# Recognizing a helix and strand surface on KhpA with an antibody Fv

This site on the RNA-binding protein KhpA posed a mixed chemical problem. Its helices and a glycine-rich loop presented isoleucines beside exposed backbone, while the neighboring strands offered hydrogen-bonding groups, and charged side chains lay across both regions. A binder had to cover the nonpolar surface while compensating the polar groups for the water they would lose.

Target sequence: MIADFVAQFAKLIASYPDDVRVEVKEGDETAEILLYANQSDIGKLIGKEGKMIGAIKTVISGCKAKDGMSYRINVEAIK

Starting Fv: VH: QVQLVQSGAEVKKPGASVKVSCKASGYSLIIYAIHWVRQAPGQGLEWMGYIYQAYGEIKYNEKFRGKATMTSDTSASTAYMELSSLRSDDTAVYYCARNHFTSFTLAYWGQGTTVTVSS VL: DIVMTQSPSTLSASVGDRVTITCKASQDISDYLAWYQQKPGKAPKLLISDAYFLASGVPSRFSGSGSGTEFTLTISSLQPDDFATYFCQQSLNFIHTFGQGTKLEIK

Predicted starting complex, target first:
Amino acid sequence: MIADFVAQFAKLIASYPDDVRVEVKEGDETAEILLYANQSDIGKLIGKEGKMIGAIKTVISGCKAKDGMSYRINVEAIK
Amino acid sequence: QVQLVQSGAEVKKPGASVKVSCKASGYSLIIYAIHWVRQAPGQGLEWMGYIYQAYGEIKYNEKFRGKATMTSDTSASTAYMELSSLRSDDTAVYYCARNHFTSFTLAYWGQGTTVTVSS
Amino acid sequence: DIVMTQSPSTLSASVGDRVTITCKASQDISDYLAWYQQKPGKAPKLLISDAYFLASGVPSRFSGSGSGTEFTLTISSLQPDDFATYFCQQSLNFIHTFGQGTKLEIK
């Protein structure tokens, strides 16, 4: 659910949407969302003054009901 | 591995200027912002601003606007910070650091450059 | 703009102690909070990002908690390597402010 949302959102921004991948690593109280994208798209995903990645983080926090989980999103260039 | 290697210590007189370099390796300088942080002797950390080549974006802490000038040379993988009109209270260690891509935390730090301003 | 206030300014403790350091923000910063460790003559080292997440290679005795305006760094069982100065840092809106630091000294 969150992984699909993040992937769809990133694909709308990316010049290379087929390179977008999302993985989720869940712990007991934490979840790390790993967003991979083409190197040339990383700047778009972060955005000016970090506003794009900040918006993504805000949406992630708001889209999921309070479940006691802390979310972090990581953006990496696809290898 | 990500590495940030800074230029060596500088001793300057009041009124002079200094340009500190920060050479990045292990990643493309274009992708991530380089932040500058100062630490005066015996004091805490003070964020000065960042340069982010992906958008040609430079942001200064207003305290350092007009004092600091940040530039970069992506072909040399090097960021620069120039301090003008040096005063004795500019004596500090100056760090460059690369942000972490999500929280803008400073995951990678240069070794620091000591700038001493004395008459 | 956003002021980060740490307490205590200095903390004396013994090896094996459980210690806590508090950081308070002047406004809601959500979870845009990091903790750094700094030893004399060295650059700061990232310990915790996003209030809760341990950085790579950081021992599990370090943990972070809090959100909004009040945050805590905890060391569950103090080791000799942990005597250092600790800084919190907010990064809301890509703008950064550090707390004034907490010096953790050996008793």

All structures and binding effects described here were predicted computationally, and none was measured in an experiment. Binder residues carry the prefix H: or L: for the heavy or light chain, and target residues carry none. Numbering is sequential along each chain.

In the starting model, H:I31, H:Y52, H:Y55 and H:E57 lined the stretch from Q39 to E49. CDR-H3 reached between the helical isoleucines and the strand from I73 to V75, and the light chain met K57, R72 and their surroundings. This design was the first lead.

## Round 1: H:F104D + L:Y32R

With aspartate and arginine replacing two aromatic residues, predicted affinity decreased sharply. H:F104 had rested on G50 and I53, and L:Y32 against K57. The variant could not be placed reliably, so its contacts were unknown. A carboxylate beside isoleucine and an arginine beside lysine were both plausible liabilities.

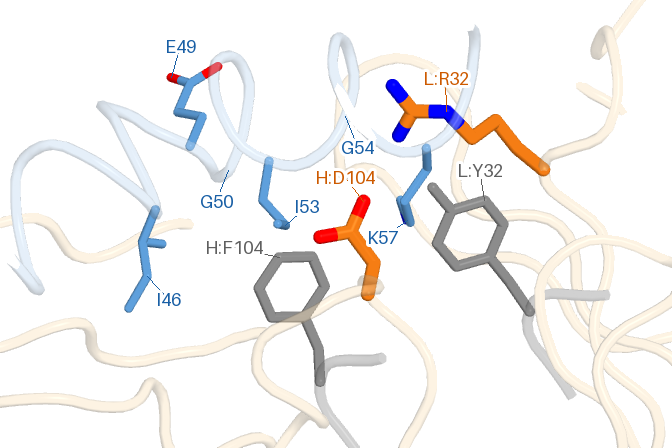
H:F104D + L:Y32R near G50, I53 and K57, with old side chains gray, new ones orange and target residues blue. Throughout, dashed lines are the polar contacts of just the one model drawn; the text goes by what most predictions agree on, which may be fewer bonds.

## Round 2: H:T102V + L:D50Y

The valine and tyrosine variant came out far behind the starting design in the prediction. H:T102 had hydrogen-bonded to N74 and the I73 backbone, and L:D50 had formed a salt bridge with K57. No dependable pose emerged, but valine lacks threonine's hydroxyl and tyrosine lacks aspartate's charge, and either loss could have mattered.

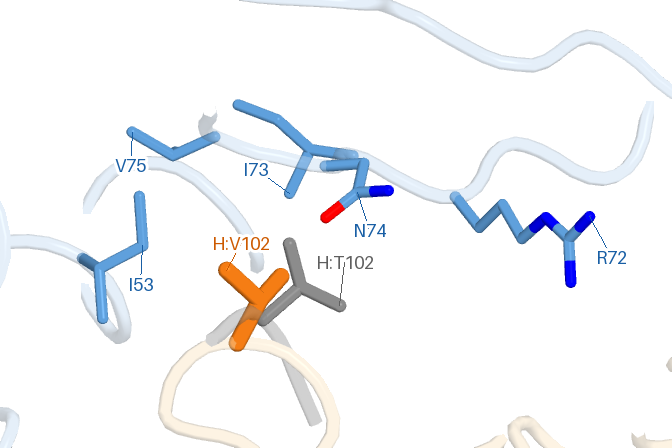
H:T102V beside I73, N74 and V75.

## Round 3: H:F101S + H:T102S

Two serines in CDR-H3 left predicted affinity about the same. H:F101 had covered I46 and V75, whereas H:S101 hydrogen-bonded to N74 and the V75 backbone. H:S102 kept the bond to the I73 backbone and touched I53 and V75. Elsewhere, H:H100 bonded to N74 and H:K59 paired with E49. Polar gains apparently balanced the lost aromatic packing, and the starting design remained the current lead.

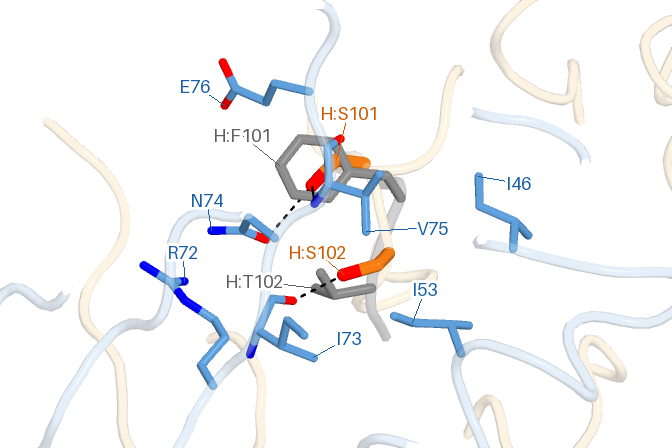
H:F101S + H:T102S with I46, I53 and the strand around N74.

## Round 4: H:Y52R + H:F104L + L:Y32M + L:F53Y

When these four aromatic residues were exchanged, the modelled interface deteriorated severely. H:Y52 had contacted I46, H:F104 had met G50 and I53, L:Y32 had flanked K57, and L:F53 had lain across T30 and S70 to R72. Removing three rings and bringing a charge toward I46 may have been costly, but no trustworthy pose resulted and no single cause could be isolated.

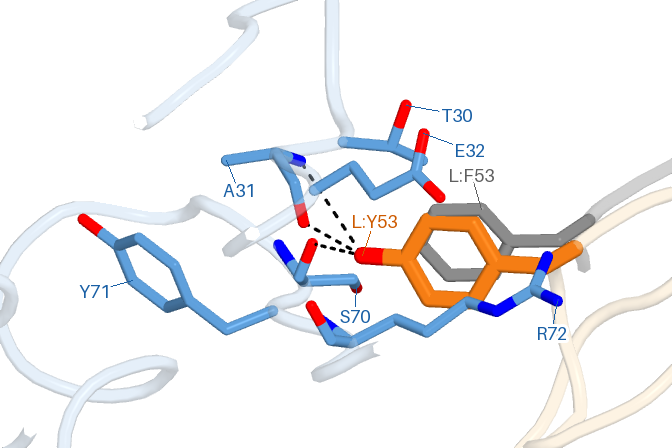
L:F53Y against T30, S70, Y71 and R72.

## Round 5: H:S28Y + H:E57T

This tyrosine and threonine pair scored below the current lead. H:S28 had only grazed Q39. H:E57 had lain against K48 and E49 and bonded to the E49 backbone, despite their like charges. The variant's placement was uncertain, leaving crowding near Q39 and lost loop contacts as possible explanations.

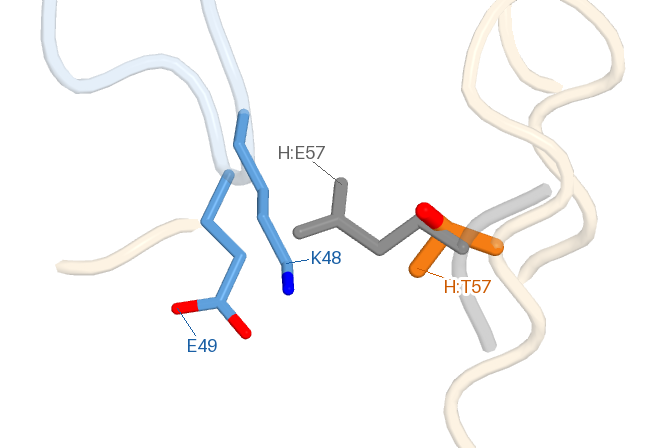
H:E57T beside K48 and E49.

## Round 6: H:S28T + H:F101S + H:T102S + L:Y52V

With the two serines joined by threonine and valine, the modelled interface improved, and all four substitutions were carried forward. H:T28 turned a marginal contact with Q39 into packing and a hydrogen bond. H:S102 retained the I73 backbone bond and touched I53, while H:S101 only brushed the strand. H:Y32 now reached I46 and the V75 backbone, perhaps using room vacated by phenylalanine. L:V52 stayed peripheral, like the tyrosine before it.

Because the serines alone had been neutral, the gain probably involved the added substitutions, separately or in concert with them.

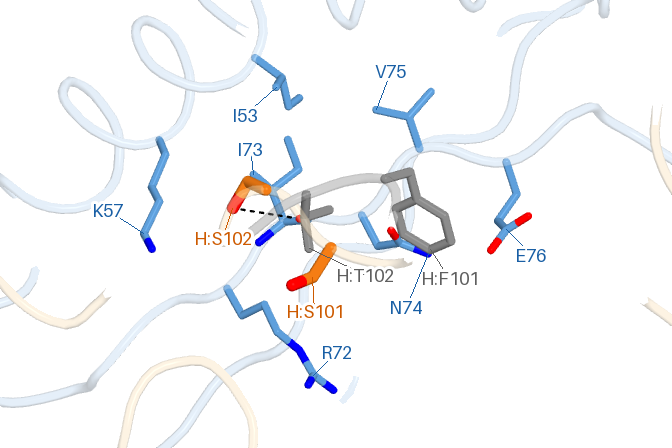
H:F101S + H:T102S near I53, I73, N74 and V75.

## Round 7: H:I30T + H:Y52W

The threonine and tryptophan variant scored level with the current lead and was not kept. Neither H:I30 nor H:T30 had a steady target contact. H:W52 preserved the packing on I46 and extended it to G47, but the broader coverage brought no net predicted benefit in this pairing.

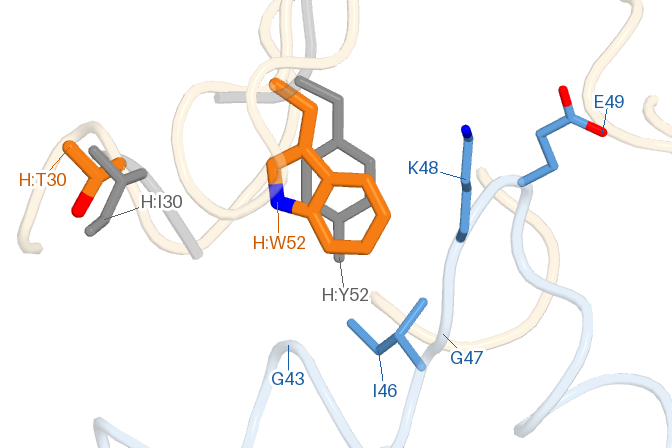
H:I30T + H:Y52W, with target residues G43, I46 and G47.

## Round 8: H:S102E + L:V52S

Introducing glutamate and serine caused a large decrease in predicted affinity. H:S102 had fitted against I53 and I73 and bonded to the strand backbone, whereas L:V52 had hardly reached T30 and S70. The likelier cause was a long, charged side chain in the serine's partly nonpolar niche, although no reliable pose was available to confirm it.

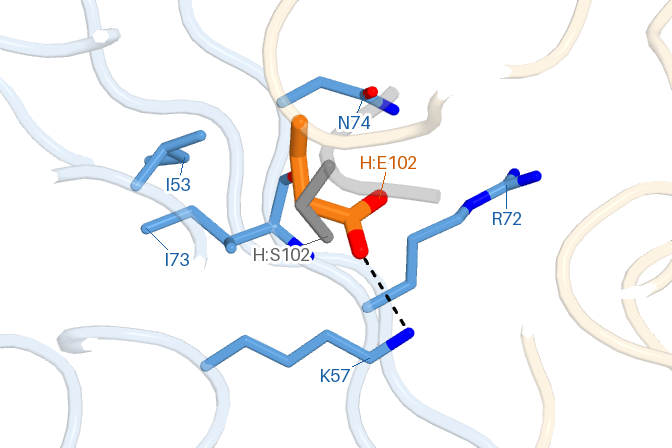
H:S102E among I53, K57 and I73.

## Round 9: H:H100D + L:D50E

These two acidic substitutions came out even in the prediction and were not retained. H:D100 traded histidine's hydrogen bond to N74 for a salt bridge with R72. The longer L:E50 kept the bridge to K57 and also paired with R72. The added attraction may have been offset by the lost bond and the cost of desolvating charges.

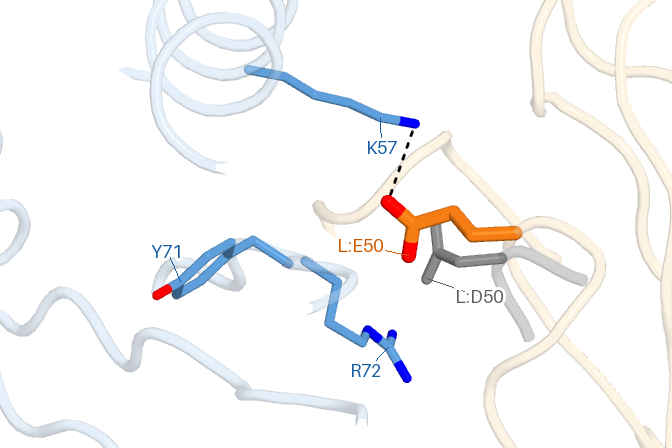
L:D50E with K57, Y71 and R72.

## Round 10: H:I31N + H:A54L

With asparagine and leucine in place, predicted affinity increased, and this variant became the current lead. H:I31 had leaned on Q39 and I42; H:N31 kept the I42 contact and hydrogen-bonded to the Q39 backbone. H:L54 reached G43, where alanine had made no steady contact. Glycine leaves the helix backbone open to a close-fitting side chain, so either substitution could have contributed.

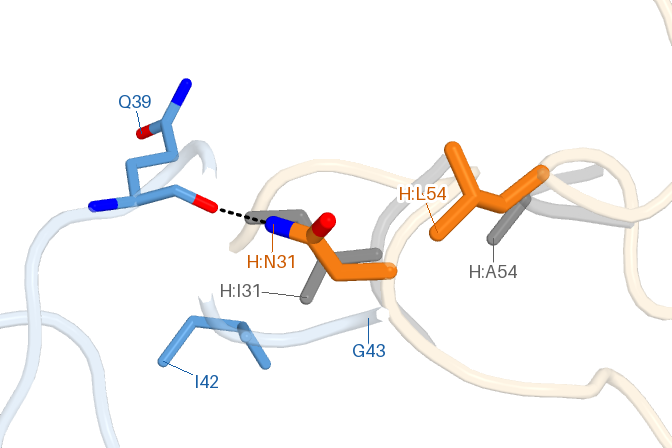
H:I31N + H:A54L along Q39, I42 and G43.

## Round 11: H:N31S + L:N93D

The serine and aspartate variant came out behind in the prediction. H:S31 lost the Q39 backbone bond and the I42 packing, merely skimming G43 and I46. L:N93 had scarcely touched E49, and L:D93 had no stable contact. Serine was probably too short, though repulsion between the new aspartate and E49 could not be excluded.

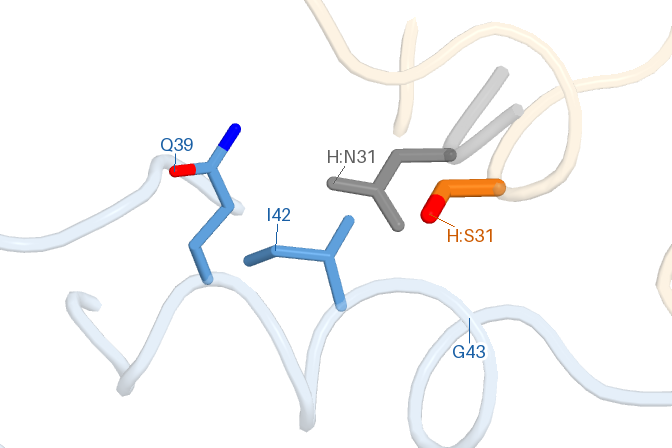
H:N31S near Q39, I42 and G43.

## Round 12: H:Y52F + H:Y55F

Removing both tyrosine hydroxyls improved the modelled interface, and the pair entered the current lead. H:F52 still covered I46. H:F55 gave up a hydrogen bond to the G43 backbone but packed against G43 as well as G47 and K48. Meanwhile H:N31 gained a bond to that backbone, which may have made the hydroxyl of H:Y55 dispensable.

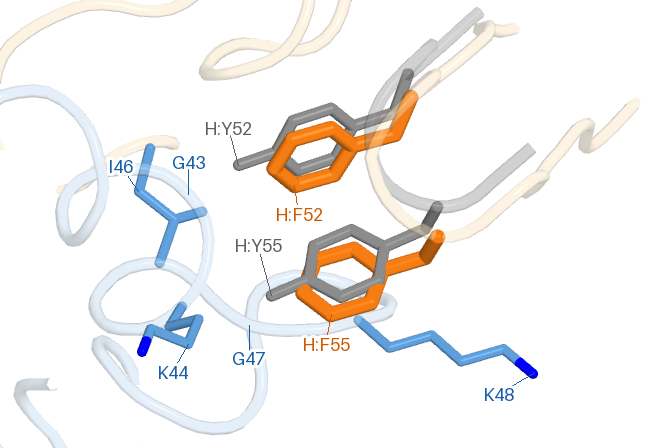
H:Y52F + H:Y55F over G43, I46, G47 and K48.

## Round 13: H:H100Y + L:F53D

Tyrosine and aspartate at these positions scored below the current lead. H:Y100, like the histidine, made only glancing contact with N74. L:F53 had spanned T30, A31, S70, Y71 and R72, while L:D53 engaged only R72, forming a salt bridge. The bridge from L:D31 to K57 also disappeared. Neither the new ion pair nor added CDR-H3 hydrogen bonds seemed to make up for these losses.

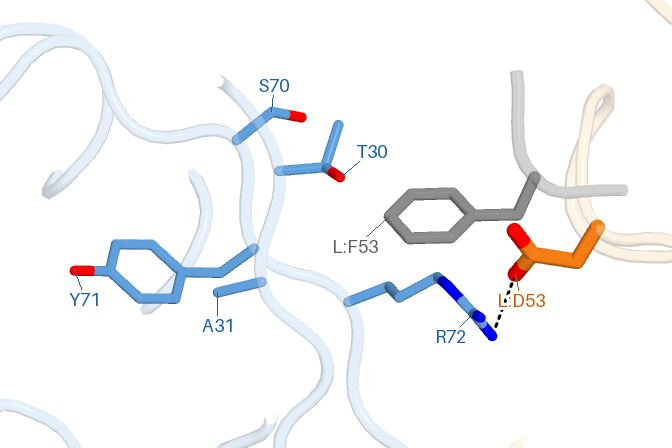
L:F53D facing T30, A31, S70, Y71 and R72.

## Round 14: H:F55L + H:E57R

With leucine and arginine in CDR-H2, predicted affinity decreased steeply. H:F55 had covered G47 and K48, and H:E57 had bonded to the E49 backbone. Although arginine might seem a natural partner for E49, it would also bring positive charge toward K48, and leucine lacks a flat face for the loop. Both explanations remained tentative because the variant had no well-defined pose.

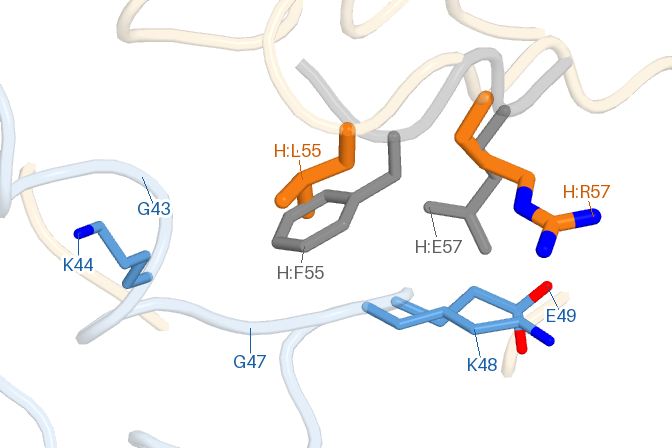
H:F55L + H:E57R beside G47, K48 and E49.

## Round 15: H:L29F + H:F52W

The phenylalanine and tryptophan variant came out ahead in the prediction and became the current lead. H:W52 added G47 to the existing I46 contact. H:F29, like the leucine, had no steady target contact, so any effect was presumably indirect. H:S101 gained I46 packing and a V75 backbone bond, while H:K59 lost its bridge to E49.

Tryptophan had made the same contacts in round 7 without a gain. Those contacts therefore did not explain the difference, which may have come from H:F29 or the altered surroundings.

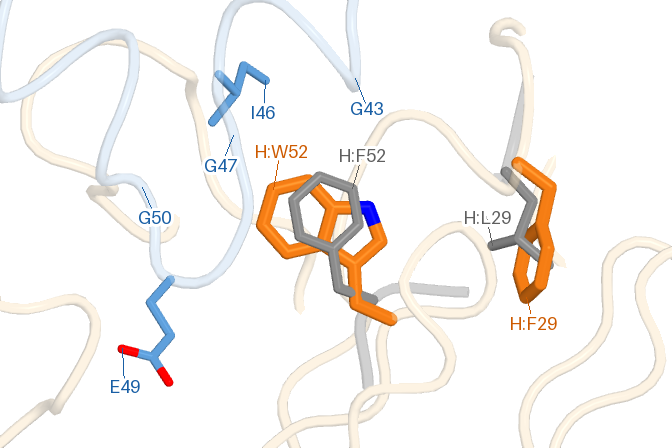
H:L29F + H:F52W, with target residues G43, I46 and G47.

## Round 16: L:Y32H + L:D50E

On introducing histidine and glutamate, the modelled interface deteriorated greatly. L:H32 lost tyrosine's packing against K57, while L:E50 preserved aspartate's contacts with K57 and R72. H:F104 also slipped off I53, and H:W52 off G47. Since L:D50E had been tolerated in round 9, histidine was the stronger suspect, though it was never tested alone.

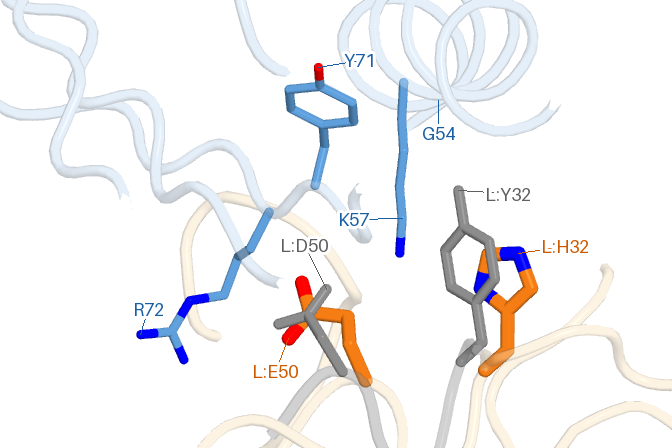
L:Y32H + L:D50E near G54, K57 and R72.

## The resulting design

The best design was that of round 15, which scored far above the start. It carried H:S28T + H:L29F + H:I31N + H:Y52W + H:A54L + H:Y55F + H:F101S + H:T102S + L:Y52V.

Final Fv: VH: QVQLVQSGAEVKKPGASVKVSCKASGYTFINYAIHWVRQAPGQGLEWMGYIWQLFGEIKYNEKFRGKATMTSDTSASTAYMELSSLRSDDTAVYYCARNHSSSFTLAYWGQGTTVTVSS VL: DIVMTQSPSTLSASVGDRVTITCKASQDISDYLAWYQQKPGKAPKLLISDAVFLASGVPSRFSGSGSGTEFTLTISSLQPDDFATYFCQQSLNFIHTFGQGTKLEIK

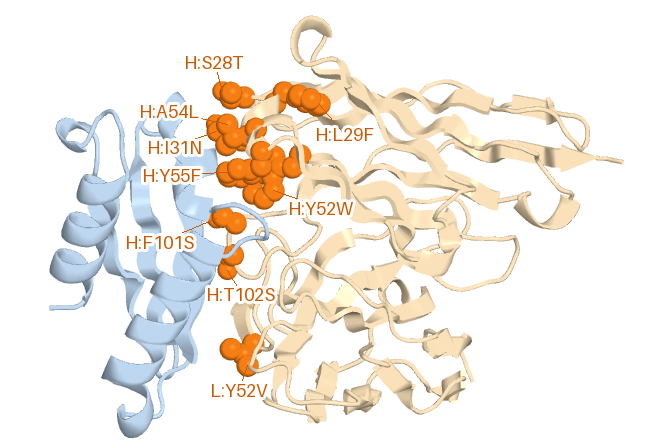
The final complex, with KhpA pale blue, the binder pale orange and side chains that differ from the start as orange spheres.

## What KhpA asked of a binder

Because substitutions always came in groups, preferences at single positions remained inferences. Along Q39 to K48, the predictions favored compact hydrogen-bonding residues at H:T28 and H:N31, next to nonpolar cover from H:W52, H:L54 and H:F55. Against the strand from R72 to V75, they accommodated small hydroxyl side chains at H:S101 and H:S102. They also favored keeping aromatic rings at H:F104 over G50 and I53, L:Y32 beside K57 and L:F53 across the strands, with acids at L:D31 and L:D50 paired to K57.

The predictions disfavored variants that replaced those rings, put valine or glutamate at heavy position 102, shortened H:N31 or exchanged H:E57. Extra salt bridges gave no dependable advantage. The best predicted binding came from aromatic cover combined with short polar side chains that reached the target's backbone.